Student: What surface of glycine cleavage system H protein does this minibinder cover?

The target sequence is MKKYTKTHEWIDTDSGLVGITNHAQEELGDIVYVDLPEVGKEVKKGEVLLSIESVKAASDIYAPVSGKIVEVNSELDASPELVNEDAEGKGWLVKIEISNSDELNELLTEEEYKNFLESEGA

The starting binder is SPLPRPFSLEMRYRAAYWLRRSAALRALFKEFVRAQRAAREDERGDPALVRRVEDLARRVEALVRRLEQ

Tutor: The binder's first two helices cover a surface made mostly of strands and loops, where the target's Val32, Tyr33 and Val55 offer a hydrophobic patch among acidic residues, including Asp35, Glu53, Asp60 and Glu81. All structures and outcomes here are computed predictions, so experiments might tell a different story. Each mutant is compared with the baseline, the best design so far.

Student: What do Phe29His and Val33Arg do in the binder's second helix?

Tutor: This mutant ranks worse. Binder Phe29 and Val33 both rest against the target's Tyr33 and Glu53, and after the change the binder cannot be placed reliably. Polar side chains may cover that tyrosine poorly, but neither substitution can be blamed individually.

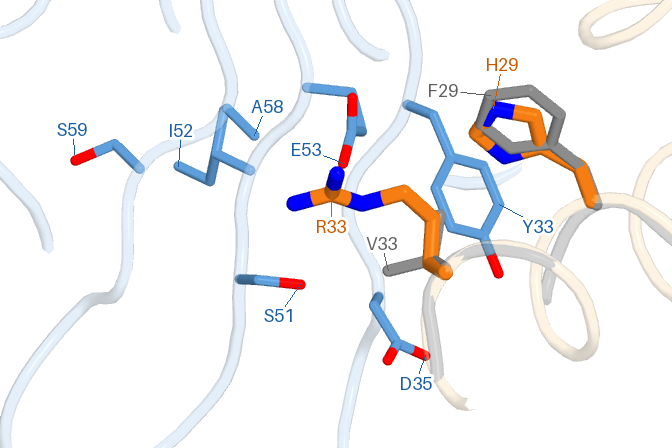
Phe29His and Val33Arg overlaid on the baseline pose near target Tyr33, Asp35 and Glu53, with old side chains gray, new ones orange and target residues blue. Only one of the repeated predictions is pictured each time, with dashes for its possible hydrogen bonds; the text goes by what most predictions agree on, which may be fewer bonds.

Student: And Glu54Arg, in the third helix?

Tutor: It ranks about the same, so the baseline stays. Neither side chain keeps up a contact with the target, which probably explains why reversing the charge matters little.

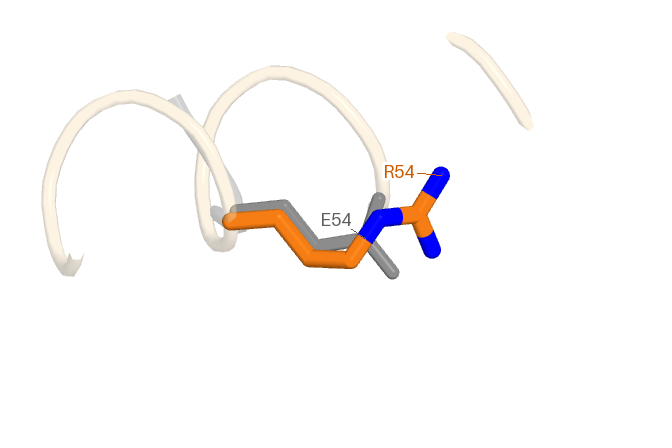
Glu54Arg, with no target residue near enough to draw.

Student: What about Ala16Ile in the first helix?

Tutor: By the model, it is less likely to bind. Binder Ala16 sits against target Val32, where a larger, branched side chain may not fit. That remains a guess, since the mutant's placement is uncertain.

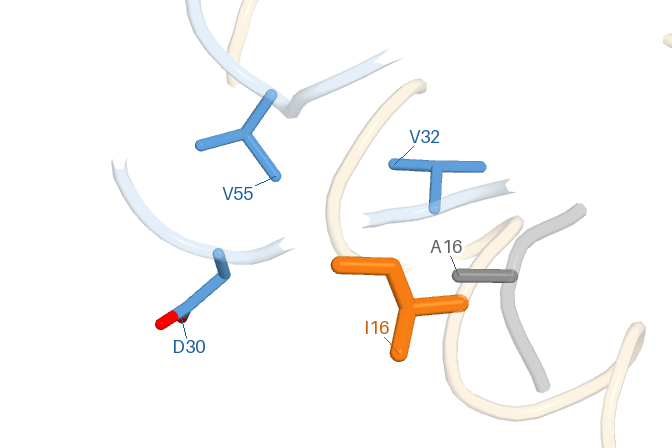
Ala16Ile beside target Asp30, Val32 and Val55.

Student: How do Arg12Tyr and Phe29Met fare together?

Tutor: They rank far better, and both enter the baseline. In the first helix, Arg12 hydrogen-bonds to the backbone of target Val55, whereas Tyr12 lies against target Val32, Glu53 and Val55 and hydrogen-bonds to Glu53. A ring tipped with a hydroxyl seems well suited to valines beside an acid. Binder Met29 keeps the contact with target Tyr33 but gives up Glu53. Elsewhere, binder Leu9 now touches target Val55, and binder Tyr13 meets target Asp30.

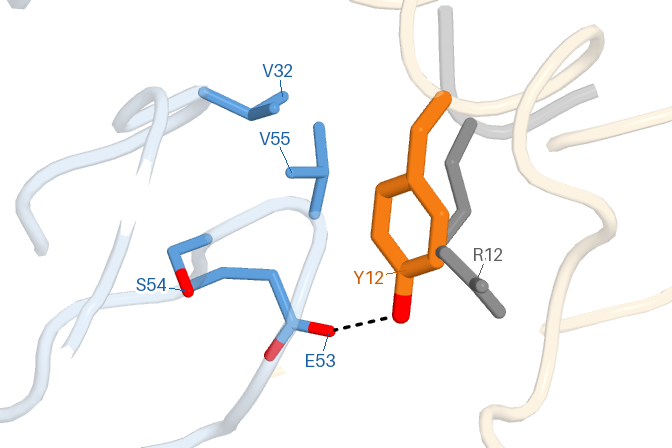
Arg12Tyr among target Val32, Glu53 and Val55.

Student: What happens with Arg34His and Glu41Met in the second helix?

Tutor: A weaker binder is expected. Arg34 forms salt bridges with target Asp35 and Glu38, while histidine offers just a hydrogen bond to Asp35. Met41 removes a negative charge near target Asp60 but finds no lasting contact. Any relief from repulsion apparently fails to repay the lost bridges.

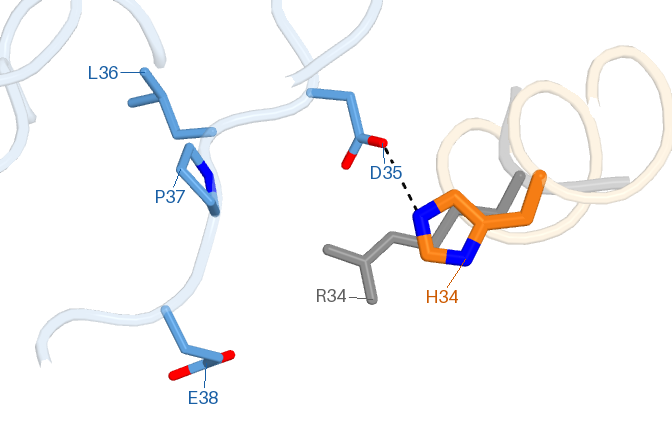
Arg34His near target Asp35 and Glu38.

Student: And Leu9Tyr with Arg34Asn?

Tutor: That pair ranks far worse. In the first helix, Tyr9 touches target Val55 as leucine does, but Asn34 only grazes target Asp35, and its salt bridges are gone. Losing charge and reach at position 34 is a plausible cause, though the bulkier Tyr9 may contribute.

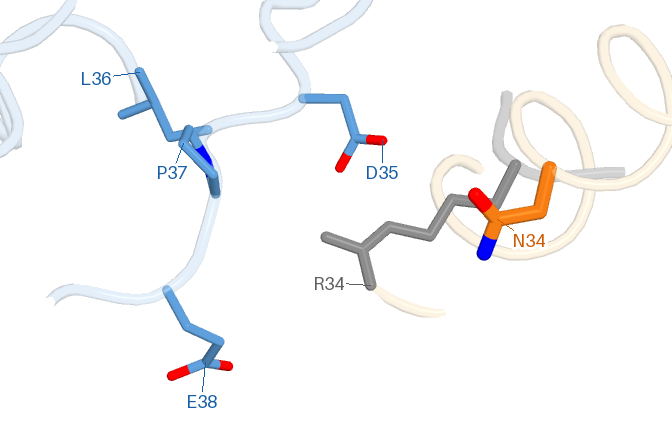
Arg34Asn near target Asp35 and Glu38.

Student: What comes of Leu9Pro with Arg37Glu?

Tutor: The model finds binding far less likely and settles on no dependable arrangement. In the baseline, Leu9 meets target Val55, while Arg37, in the second helix, lies along target Val48 and Asp60 and hydrogen-bonds to Ser51. Proline could disturb the first helix, and glutamate could be repelled by Asp60.

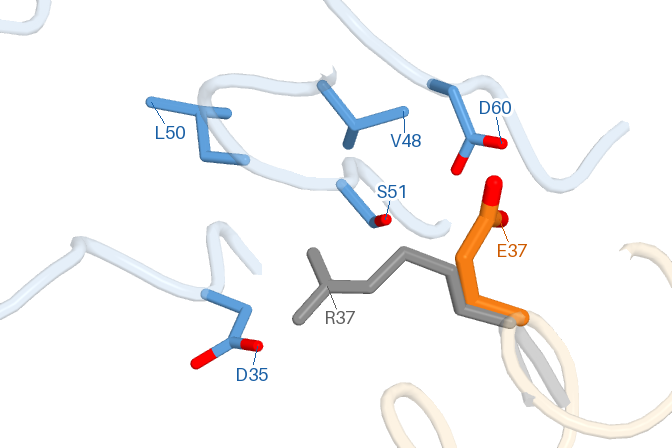
Arg37Glu overlaid on the baseline pose near target Val48, Ser51 and Asp60.

Student: Suppose Tyr12Arg restores the original residue while Met29 stays?

Tutor: The mutant ranks far worse. Arg12 touches target Val55 and bonds to its backbone, but lacks tyrosine's contacts with Val32 and Glu53. Binder Leu9 also loses Val55, and binder Tyr13 loses its hydrogen bond to target Asp30. This isolates Tyr12 as a major contributor, perhaps partly because it steadies its neighbours.

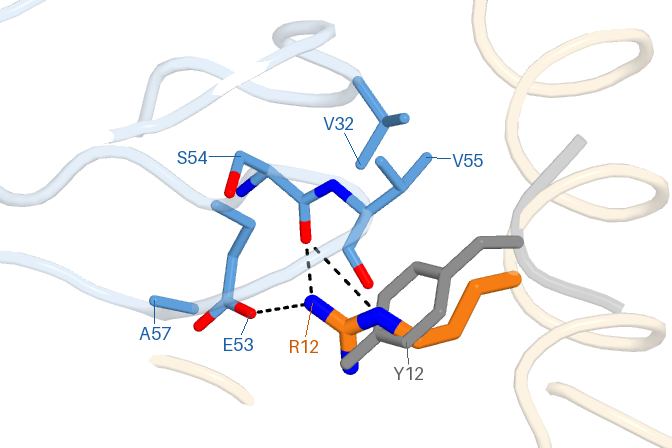
Tyr12Arg among target Val32, Glu53 and Val55.

Student: What about Tyr13Lys next door?

Tutor: It is expected to be a much weaker binder. Tyr13 nestles against target Asp30 and Val55 and hydrogen-bonds to the aspartate. Lysine might seem a natural partner for that acid, yet it makes no stable contact, suggesting that the ring's shape matters more than charge.

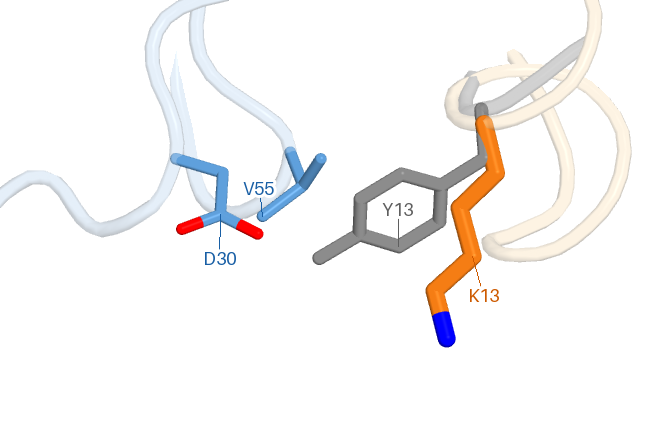
Tyr13Lys beside target Asp30 and Val55.

Student: How about Arg37Asn and Arg40Lys, both in the second helix?

Tutor: Together they rank far worse. Asn37 keeps the hydrogen bond to target Ser51 but no longer reaches Val48 or Asp60. Lys40 preserves the salt bridge to Asp60, while binder Lys30 slips off target Tyr33. The shorter residue at 37 may explain part of the loss.

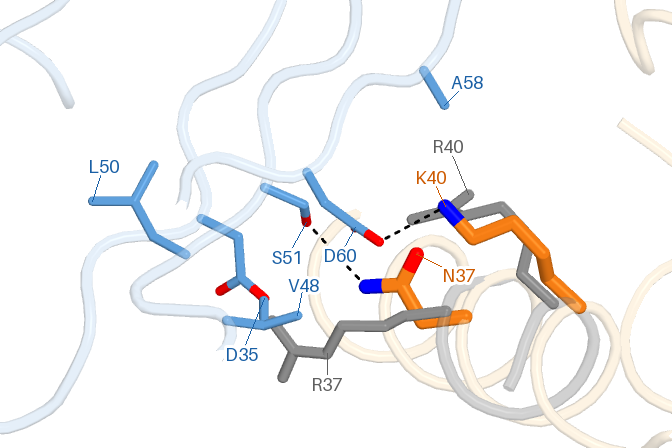
Arg37Asn and Arg40Lys near target Val48, Ser51 and Asp60.

Student: What does Tyr13Arg do?

Tutor: Binding becomes far less likely, by the model. Like lysine, arginine holds neither Asp30 nor Val55 on the target, so a longer positive side chain seems no replacement for the ring. Binder Lys30 also loses its salt bridge to target Asp35.

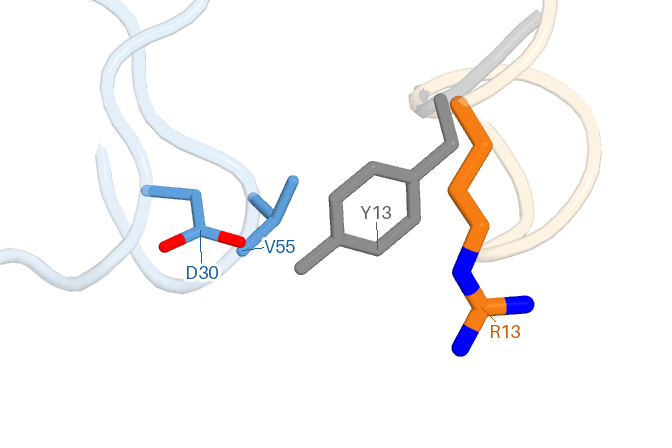
Tyr13Arg beside target Asp30 and Val55.

Student: And Arg37Asn alone?

Tutor: It ranks worse. Again the bond to target Ser51 survives while the Val48 and Asp60 contacts go, and a new hydrogen bond from binder Gln36 to target Glu53 does not compensate. The drop is smaller than with Arg40Lys included, hinting that lysine there has a cost despite keeping its salt bridge.

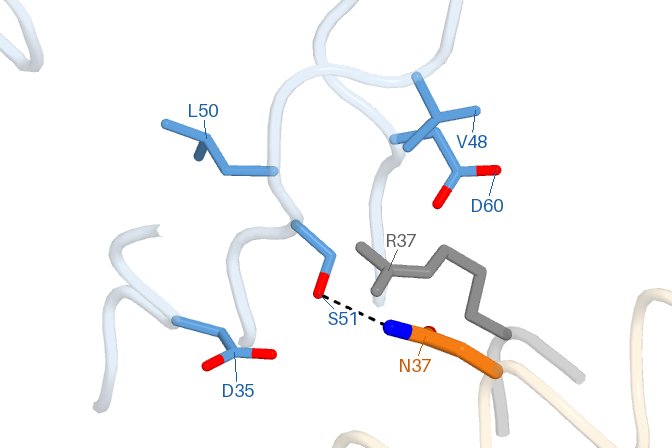
Arg37Asn near target Val48, Ser51 and Asp60.

Student: How does Arg37Tyr compare with the baseline?

Tutor: The prediction is a weaker binder. Tyrosine retains contact with target Val48 and Asp60 but loses the Ser51 hydrogen bond, the reverse of asparagine. Arginine probably suits this site by combining reach, hydrogen bonding and positive charge.

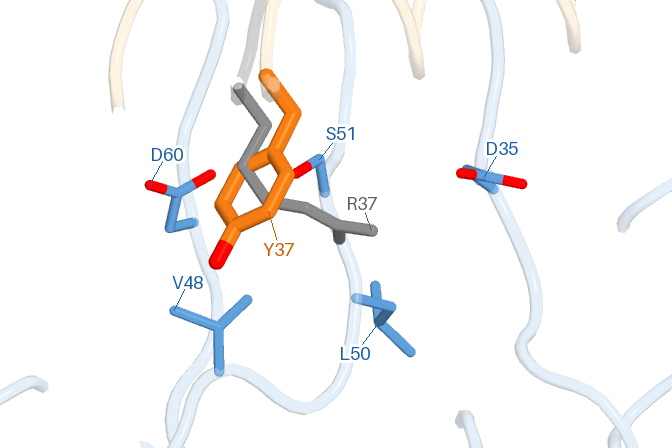
Arg37Tyr near target Val48, Ser51 and Asp60.

Student: What follows from Arg26Tyr and Arg40Ser, also in the second helix?

Tutor: This pair ranks far worse. In the baseline, Arg26 leans on target Asp77, and Arg40 forms a salt bridge with target Asp60. Removing two positive charges that face acids could weaken the attraction, but the mutant has no reliable placement, and the two effects cannot be separated.

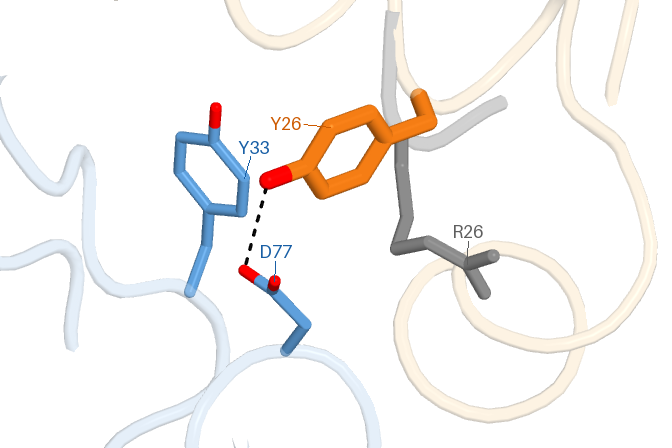
Arg26Tyr near target Tyr33 and Asp77.

Student: What about Arg20Lys in the first helix?

Tutor: This mutant ranks better and becomes the baseline. Lysine, like arginine, hydrogen-bonds to the backbone of target Ala78 and forms a salt bridge with Glu81. Elsewhere, binder Arg37 gains a bridge to target Asp35, but that also appears in poorer mutants, so the contacts do not clearly explain the gain.

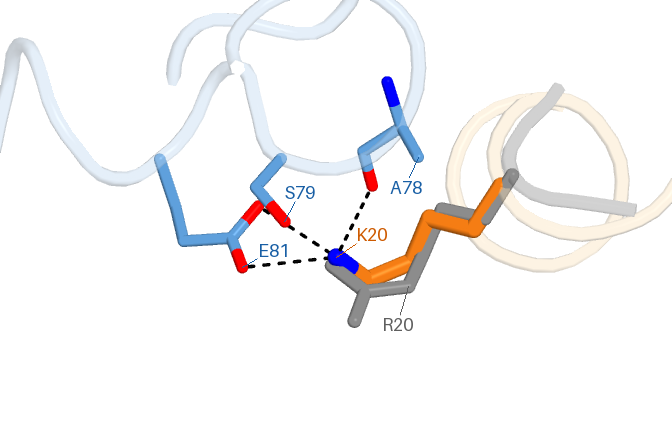
Arg20Lys near target Ala78, Ser79 and Glu81.

Student: How does Tyr13Arg fare with Lys20 in place?

Tutor: A weaker binder than the new baseline is expected. Arginine again gives up tyrosine's hydrogen bond to target Asp30 and its fit against Asp30 and Val55. Binder Tyr12 picks up a contact with target Val32, apparently too little to make up the loss.

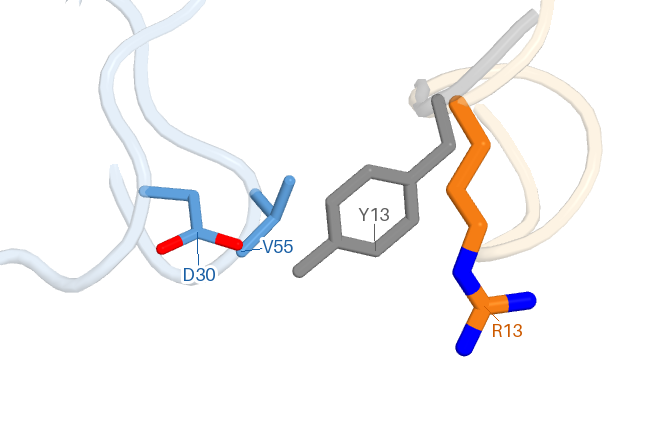
Tyr13Arg beside target Asp30 and Val55.

Student: Which design comes out best overall?

Tutor: The one carrying Arg12Tyr, Arg20Lys and Phe29Met. It ranks far better than the starting binder, and its interface is predicted with confidence.

Its sequence is SPLPRPFSLEMYYRAAYWLKRSAALRALMKEFVRAQRAAREDERGDPALVRRVEDLARRVEALVRRLEQ

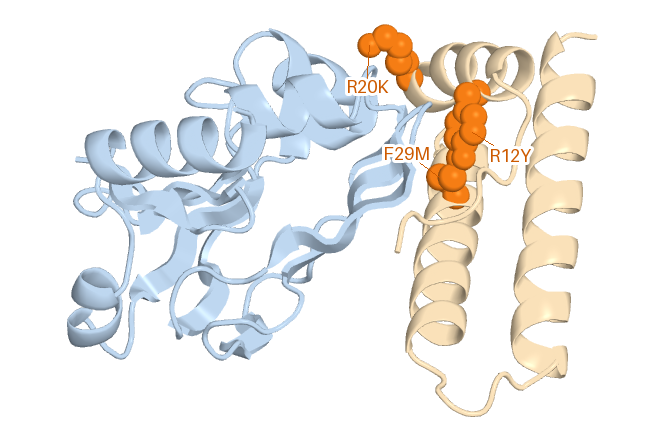
The whole final complex, with the target pale blue, the binder pale orange and the side chains changed by Arg12Tyr, Arg20Lys and Phe29Met as orange spheres.

Student: So what does this target want from a binder?

Tutor: The predictions favor a covered hydrophobic patch with positive charges around it. On the binder's first helix, that means tyrosines at 12 and 13, which lie against target Val55 and hydrogen-bond to target Glu53 and Asp30, respectively. Small alanine is preferred to isoleucine at 16, opposite target Val32, and lysine to arginine at 20, facing target Glu81.

On the second helix, binder Met29 and Val33 cover target Tyr33, though methionine's own benefit is never isolated. Arginine fares best at binder position 37, reaching target Asp35, Val48 and Ser51. Paired substitutions also suggest keeping binder Arg34 for target Asp35 and Glu38, and binder Arg40 for target Asp60. The predictions argue against trading either tyrosine for a flexible positive side chain, adding bulk at 16, or replacing the second helix's acid-facing arginines with neutral or negative residues.